# Nanobody mutations against an archaeal transcription factor

The target is transcription initiation factor IIB (tfb) from Methanocaldococcus jannaschii, though the sequence here may cover only part of the protein. Its site combines strands, loops and helix residues, with charged side chains set among aromatic and aliphatic ones.

Target sequence: SVDYNEPIIIKENGEIKVVKIGELIDKIIENSENIRREGILEIAKCKGIEVIAFNSNYKFKFMPVSEVSRHPVSEMFEIVVEGNKKVRVTRSHSVFTIRDNEVVPIRVDELKVGDILVLAKELPNIEEDIEIDKKFSKILGYIIAEGYYDDKKIVLSYDYNEKEFINETIDYFKSLNSDITIYSKDLNIQIEVKNKKIINLLKKLRVKNKRIPSIIFKSPYEIKKSFIDGIFNGKDAKVFVSKELAEDVIFLLLQIKENATINKKSINDIEVYEVRRITNIYTNRKLEKLINSDFIFLKIKEINKVEPTSGYAYDLTVPNAENFVAGFGGFVLHN

Starting nanobody: QVQLVESGGGMVQPGGSLRLSCAASGFTFDNYGMSWVRRAPGKGPEWVSAIDMSGGMTYYADSVKGRFTISRDNAKNTLYLQMNSLKPEDTALYYCARSGHDWGYGWGGMIVWGQGTQVTVSS

In silico complex, binder last:
């Protein structure tokens, strides 16, 4: 079972989003009329939710969840692998390792520093026709990462040397008959945009939550890529104050066949997350099935005992796969 | 040395008011936008408010709009946050932060932060 705050990408009612597993499962259990108990386990049936799981070809797909469960717990273990990806799990929970060129489950209490774990190299790229283009997608990423909007206006700030992106922003909003005001001082430019249609779109997409909208997780590759470029402002690394936004970004990077390293920093007791993109991903394996798999194989750097966030640990049942992807960086967990 | 020092926190009953101050030194204060950020116990940081370098443009999180007022005095190198109609949900450690942009908004470049001042709203 996994800790309350562990991120999981789900598909629910046609929407793709990243949620906290504990928040999802607590809601399902509290709204269920038929809770089954097996010792300390509370179990509820689940409909209409899919998670990412691998199949016999070592490929990830969205797969239906049949049941959710939680149980009381007094301890968790935080596993940290190369690239500082991490997940909090119970001692008896199984993750995946590689043994004799086969991907096999292994219990957390059998793990040692230096052992190899299976993580996601890439995730399914669901592509639907959507009504946003590459230019808006890039600007949307920038709004979510750096921007401001309210009921009346959007405000974006730029360094002077970002001339191409500044011009793209101005030209885009001019093409939509927007009321644009440009302020400049020294080497900084601020663009204020008034457009009721765009403001209403941002509200519909729930952009004020500073999370990646579902429409982006479902978009064509070029739209996802443009959105990411907006988030990173053309750079290969970005510091996030929001852990949730950093988690969203990592799942989106996996959808476009990129990956990341994570560097947690503390500034005056505030945790921030530097995410660095990695585009050259190599499987250090000889077997063709493993080379062509959706897996990356990473060494354990640390195993630390930690306290549970909620006093509960959480799990999912994926009947046809017996696994799912969760955690900061995309761990494969056995169920 | 670049420094931001917050003050003016304390305990207050619901519905009360507090005024936070942030004294800035070691940089040209009026060349930077400024922000207030807060962190409730057990939660991540939450952006509260921002102000541009001149004080002419102000920005607020929905949770505080209408209750909080950000201001600055560039002659005194001081940032302020007037907090009215305080709620228990406003209980947090409040930080002053210098923006990476002249206009004060956005998480990017917020690498200069104060030590924080505690605000506690309880009966």
């Amino acid at each position: 079972s996994v800790d309350y705050n562990e991120p999981i990408i789900i598909k629910e009612n046609g929407e793709i989003k990243v949620v906290k597993i504990g928040e999802l499962i607590d809601k399902i259990i509290e709204n269920s009329e038929n809770i089954r108990r097996e010792g300390i386990l509370e179990i509820a049936k689940c409909k209409g939710i899919e998670v990412i799981a691998f199949n016999s070809n070592y490929k990830f797909k969205f797969m239906p969840v049949s049941e959710v469960s939680r149980h009381p717990v007094s301890e968790m273990f935080e596993i940290v692998v190369e690239g500082n990806k991490k997940v909090r799990v119970t001692r008896s929970h199984s993750v995946f390792t590689i043994r004799d060129n086969e991907v096999v489950p292994i219990r957390v209490d059998e793990l040692k520093v230096g052992d190899i774990l299976v993580l996601a190299k890439e995730l399914p790229n669901i592509e639907e026709d959507i009504e946003i283009d590459k230019k808006f997608s890039k600007i949307l990423g920038y709004i979510i990462a750096e921007g401001y909007y309210d009921d009346k206006k959007i405000v974006l700030s730029y360094d002077y040397n970002e001339k191409e992106f500044i011009n793209e922003t101005i030209d885009y909003f001019k093409s939509l008959n927007s009321d644009i005001t440009i302020y400049s001082k020294d080497l900084n430019i601020q663009i204020e945009v008034k457009n009721k249609k765009i403001i209403n779109l941002l509200k519909k997409l729930r952009v004020k939550n500073k999370r990646i909208p579902s429409i982006i997780f479902k978009s064509p590759y070029e739209i996802k890529k443009s959105f990411i470029d907006g988030i990173f402002n053309g750079k290969d690394a970005k510091v996030f104050v929001s852990k949730e936004l950093a988690e969203d970004v990592i799942f989106l990077l996996l959808q476009i066949k990129e990956n990341a390293t994570i560097n947690k920093k503390s500034i005056n007791d505030i945790e921030v997350y530097e995410v660095r993109r990695i585009t050259n991903i190599y499987t250090n394996r000889k077997l063709e099935k493993l080379i062509n798999s959706d897996f990356i194989f990473l060494k354990i750097k640390e195993i630390n005992k930690v306290e549970p966030t909620s006093g509960y640990a959480y799990d999912l049942t994926v009947p046809n796969a017996e696994n799912f992807v969760a955690g900061f960086g995309g761990f494969v967990l056995h169920n | 040395q670049v420094q931001l020092v917050e003050s003016g926190g304390g305990m207050v009953q619901p519905g009360g008011s507090l005024r936070l101050s942030c004294a800035a030194s070691g940089f040209t204060f009026d060349n930077y936008g400024m922000s207030w950020v807060r962190r409730a116990p057990g939660k991540g940081p939450e952006w509260v408010s921002a102000i541009d370098m001149s004080g002419g443009m102000t920005y607020y999180a929905d949770s505080v709009k209408g209750r909080f007022t950000i201001s600055r005095d560039n002659a005194k190198n001081t940032l302020y946050l007037q907090m009215n109609s305080l709620k228990p949900e406003d209980t947090a450690l409040y930080y002053c932060a210098r923006s990476g942009h002249d206009w004060g908004y956005g998480w990017g470049g917020m690498i200069v932060w104060g030590q924080g001042t505690q605000v506690t709203v309880s009966s």

Every structure and binding outcome here comes from computation, and none is measured. Each candidate carries one mutation of the working design, meaning the best design so far. Numbering runs sequentially along each chain and follows no antibody scheme.

## CDR2 and CDR3 around the target's 183–192 segment

Q: What is the predicted effect of M53E on binding?

A: Negative. In the starting binder, M53 of CDR2 rests against target K185. A glutamate might be expected to pair with that lysine, but this candidate cannot be placed reliably, so contacts cannot explain the loss. M53 stays.

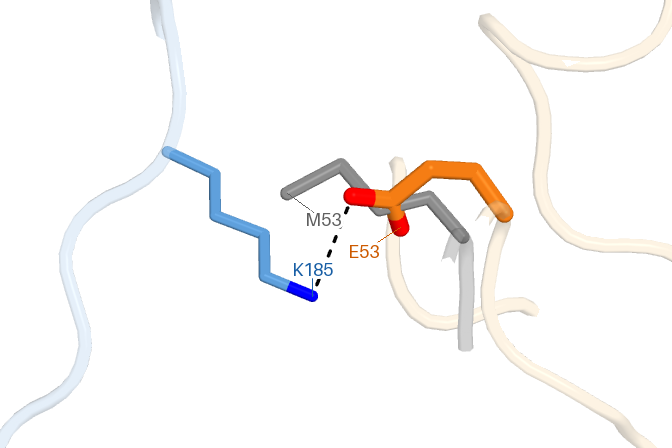
M53E beside target K185, with the old side chain in gray, the new one in orange and the target in blue. Dashes in these pictures mark polar contacts in a single prediction; the text counts only contacts that most of the models share.

Q: If we swap in H101K, does the binder hold the target any differently?

A: Not really; predicted binding is about the same. H101 in CDR3 touches target S157. The lysine variant's pose is too uncertain to show what replaces that contact, and the working design keeps histidine.

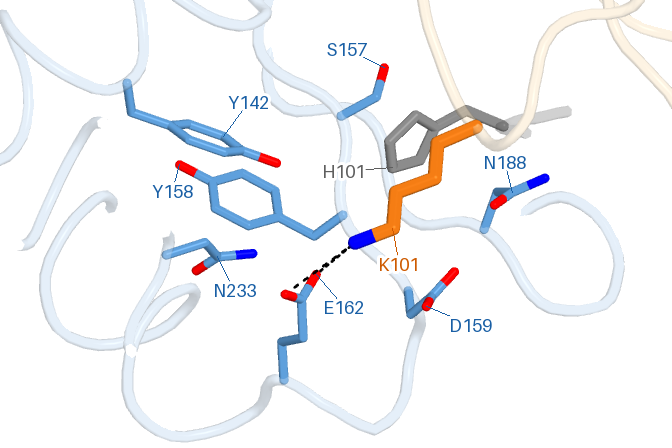
H101K with surrounding target residues, including S157, D159, E162 and N188.

Q: Would the M53F candidate outcompete the working design for the target?

A: Yes, plausibly, and by a large predicted margin. Phenylalanine lies against target K185 as methionine does, and binder D102 now also touches that lysine and forms a salt bridge with it. A rigid ring may support the lysine's hydrocarbon stem better while leaving its charged tip available. M53F enters the working design.

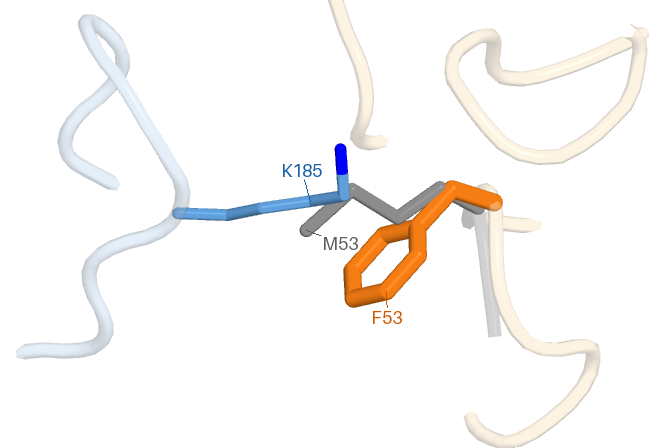
M53F next to target K185.

Q: Would M57K tighten or loosen the grip on the target?

A: Tighten it, by prediction. M57 in CDR2 leans on target Y183. Lysine preserves that contact and adds a hydrogen bond to target Q190 and a salt bridge to target E192. Its long stem and charged tip appear to suit this mixed surface, even though binder Y95 loses a hydrogen bond to the backbone of target N268. M57K is carried forward.

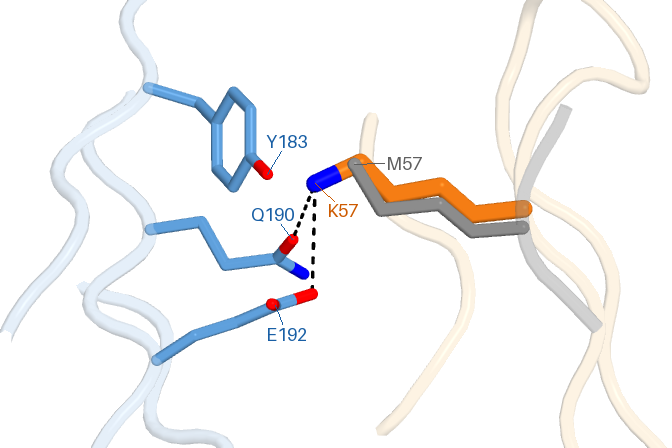
M57K with target Y183, Q190 and E192.

## Along the CDR3 loop

Q: What happens to binding when the binder carries W103Y?

A: Modelled binding probably deteriorates. Binder W103 spreads across target Y183, S184, K185, N188, I189 and Q190. Tyrosine hydrogen-bonds to the S184 backbone, but its packing shrinks to Y183, N188 and Q190, and binder H101 loses touch with target S157. The new bond apparently cannot replace the coverage of the larger ring, so W103 remains.

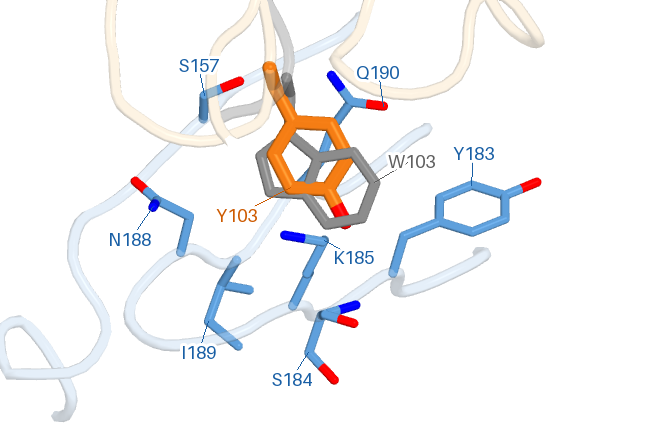
W103Y among target residues including Y183, S184, N188 and Q190.

Q: A quick check on W107S: gain, loss or wash?

A: A predicted loss. Binder W107 sits against target V241 while its backbone hydrogen-bonds to target E146. Serine keeps that bond and adds another to E146, but gives up V241. Elsewhere, binder H101 and D102 gain hydrogen bonds while binder K57 loses its salt bridge. Lost hydrophobic contact is a likely cause, though the wider shifts may contribute. The working design keeps W107.

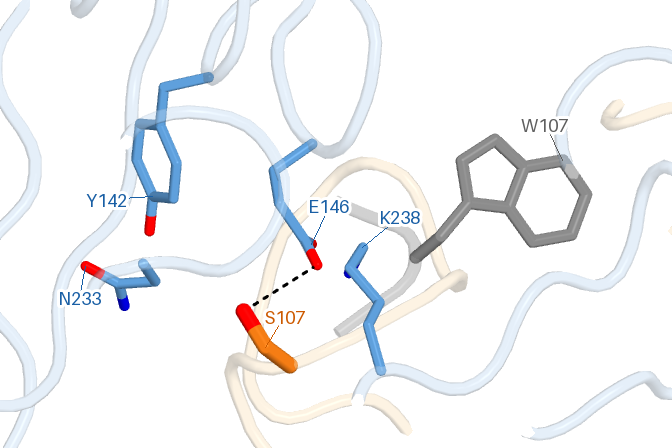
W107S, with the old binder laid onto the new pose, near target Y142, E146, N233 and K238.

Q: What effect is D102Q expected to have on binding?

A: Neutral. Binder D102 forms a salt bridge with target K185 and a hydrogen bond with target N188, but sits near the like charge of target D186. Glutamine keeps the N188 bond, gives up the salt bridge and hydrogen-bonds to D186. Removing an attraction and a repulsion together may roughly cancel out. The mutation is not adopted.

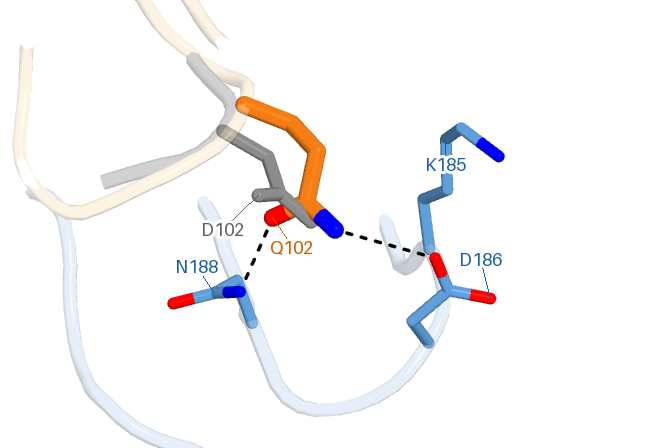
D102Q with target K185, D186 and N188.

Q: With D102E swapped in, does the binder's hold change?

A: Yes, it is predicted to hold on better. Glutamate still touches target K185 and no longer has a close like-charge contact with target D186, while binder H101 gains contact with target N188. The longer side chain may ease repulsion. However, aspartate's salt bridge and N188 hydrogen bond are absent in this model, and glutamine also removes the repulsion without benefit, so the contacts do not fully explain the gain. D102E joins the working design.

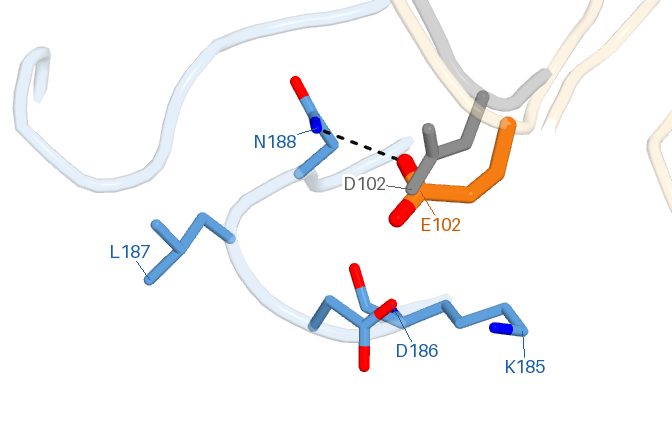
D102E beside target K185, D186, L187 and N188.

## Contacts with target E146 and K185

Q: Would G108Y win out over the working design in competition for the target?

A: Plausibly not; they look evenly matched in the prediction. G108 in CDR3 hydrogen-bonds to target E146 through its backbone. Tyrosine does the same, and its ring adds no contact. Binder W103 and Y105 gain hydrogen bonds and W103 loses contact with target S184, with no evident net benefit. The working design is unchanged.

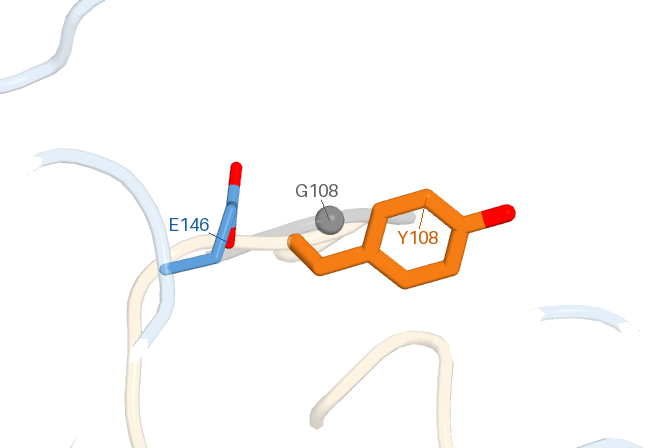
G108Y near target E146.

Q: Does F53Q make the grip tighter or looser?

A: Far looser, as computed. Glutamine at this CDR2 position still touches target K185, but binder E102 loses its contact with that lysine, among other shifts. Since phenylalanine ranks above methionine and glutamate below it, the position seems to need a nonpolar face, and merely reaching K185 appears insufficient. F53 is retained.

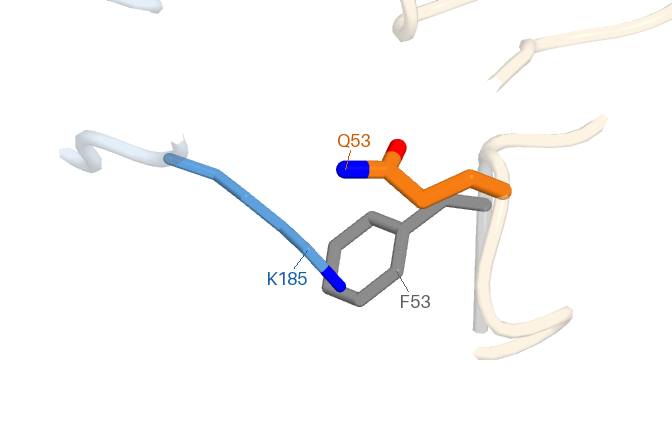
F53Q alongside target K185.

Q: How does binding respond when the binder carries G108T?

A: It probably improves, according to the model. Threonine retains glycine's backbone hydrogen bond to target E146 and adds one from its side chain. A hydroxyl close to the backbone seems well placed for this carboxylate, whereas tyrosine's distant hydroxyl makes no such bond. G108T becomes part of the working design.

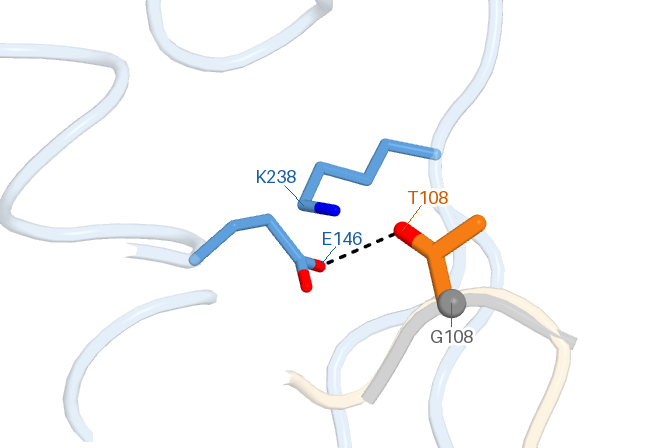
G108T with target E146 and K238.

## The surface around target Y148 and Q190

Q: Is W103E a gain, a loss or a wash?

A: A large predicted loss. Glutamate in this CDR3 position touches target S157, N188 and Q190 and hydrogen-bonds to Q190. It forfeits tryptophan's packing against target Y183, S184 and K185, along with a bond to the N188 backbone. Binder W47 also parts from target Y148. Together with the tyrosine result, this suggests that broad ring coverage matters more here than a new polar bond. W103 stays.

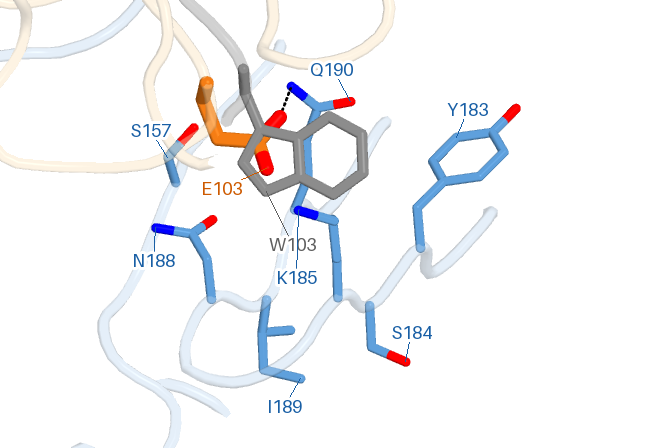
W103E amid target residues including S157, Y183, K185, N188 and Q190.

Q: What verdict describes the predicted effect of Y105N?

A: Negative. Y105 in CDR3 lies along target E146, G147 and Y148 and hydrogen-bonds to the G147 backbone. Asparagine trades all of this for hydrogen bonds to target S157 and Q190, and binder K57 loses its salt bridge to target E192. The small amide probably cannot make up for the ring's packing. The working design keeps Y105.

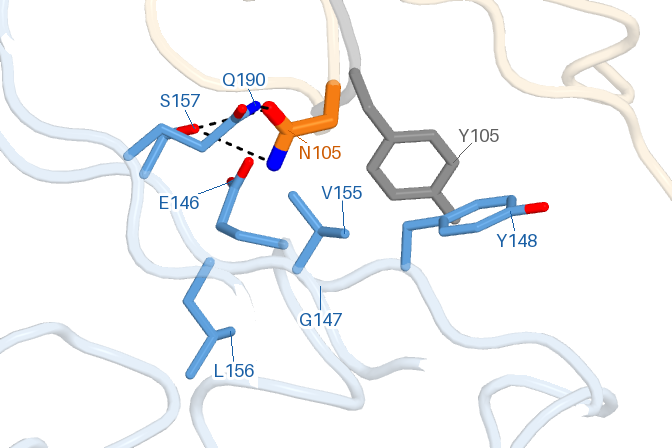
Y105N with target residues including E146, G147, Y148, S157 and Q190.

Q: If Y59M is swapped in, does the binder hold on any differently?

A: Yes, its predicted hold is far weaker. Y59 in CDR2 nestles against target Y148 and V155 and hydrogen-bonds to target Q190. Methionine keeps only the Y148 contact, and nearby binder K57 loses its packing and hydrogen bond with target Y183. Tyrosine's ring and hydroxyl may both contribute, but this candidate cannot separate their roles. Y59 remains.

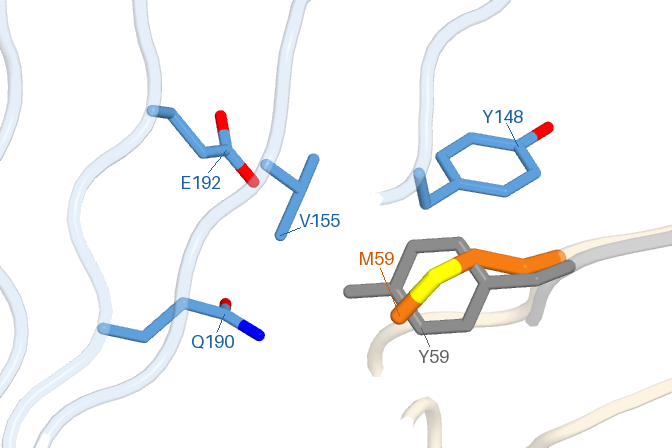
Y59M with target Y148, V155, Q190 and E192.

## The whole interface

The best design carries M53F/M57K/D102E/G108T. Its predicted binding is far better than that of the starting nanobody, and its interface is modelled with confidence.

Final sequence: QVQLVESGGGMVQPGGSLRLSCAASGFTFDNYGMSWVRRAPGKGPEWVSAIDFSGGKTYYADSVKGRFTISRDNAKNTLYLQMNSLKPEDTALYYCARSGHEWGYGWTGMIVWGQGTQVTVSS

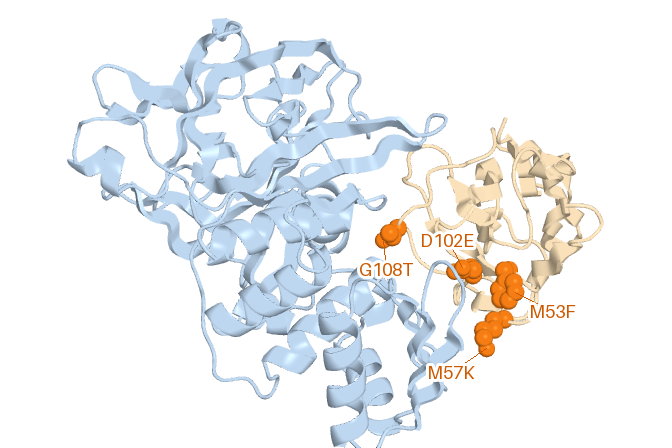
The final complex, with the target in pale blue, the binder in pale orange and the M53F/M57K/D102E/G108T side chains as orange spheres.

The predictions favor a binder built around aromatic side chains: F53 against target K185, Y59 against target Y148 and V155, W103 across the target's Y183–Q190 stretch, Y105 along target E146–Y148, and W107 against target V241. The framework adds contacts that no candidate tests directly, including binder P45 and W113 against target I270 and a salt bridge from binder D62 to target K208.

Around these rings, the predictions favor polar side chains of suitable reach. Lysine at binder position 57 spans target Y183 and E192, and threonine at 108 offers a hydroxyl to target E146. Glutamate is preferred to aspartate at binder position 102, and in the final model it hydrogen-bonds to the backbone of target D186, L187 and N188.

Binder mutations H101K, D102Q and G108Y bring no predicted advantage. The thing to avoid is replacing the aromatics at 53, 59, 103, 105 or 107 with smaller or more polar side chains: every such candidate weakens predicted binding, even when it makes new hydrogen bonds.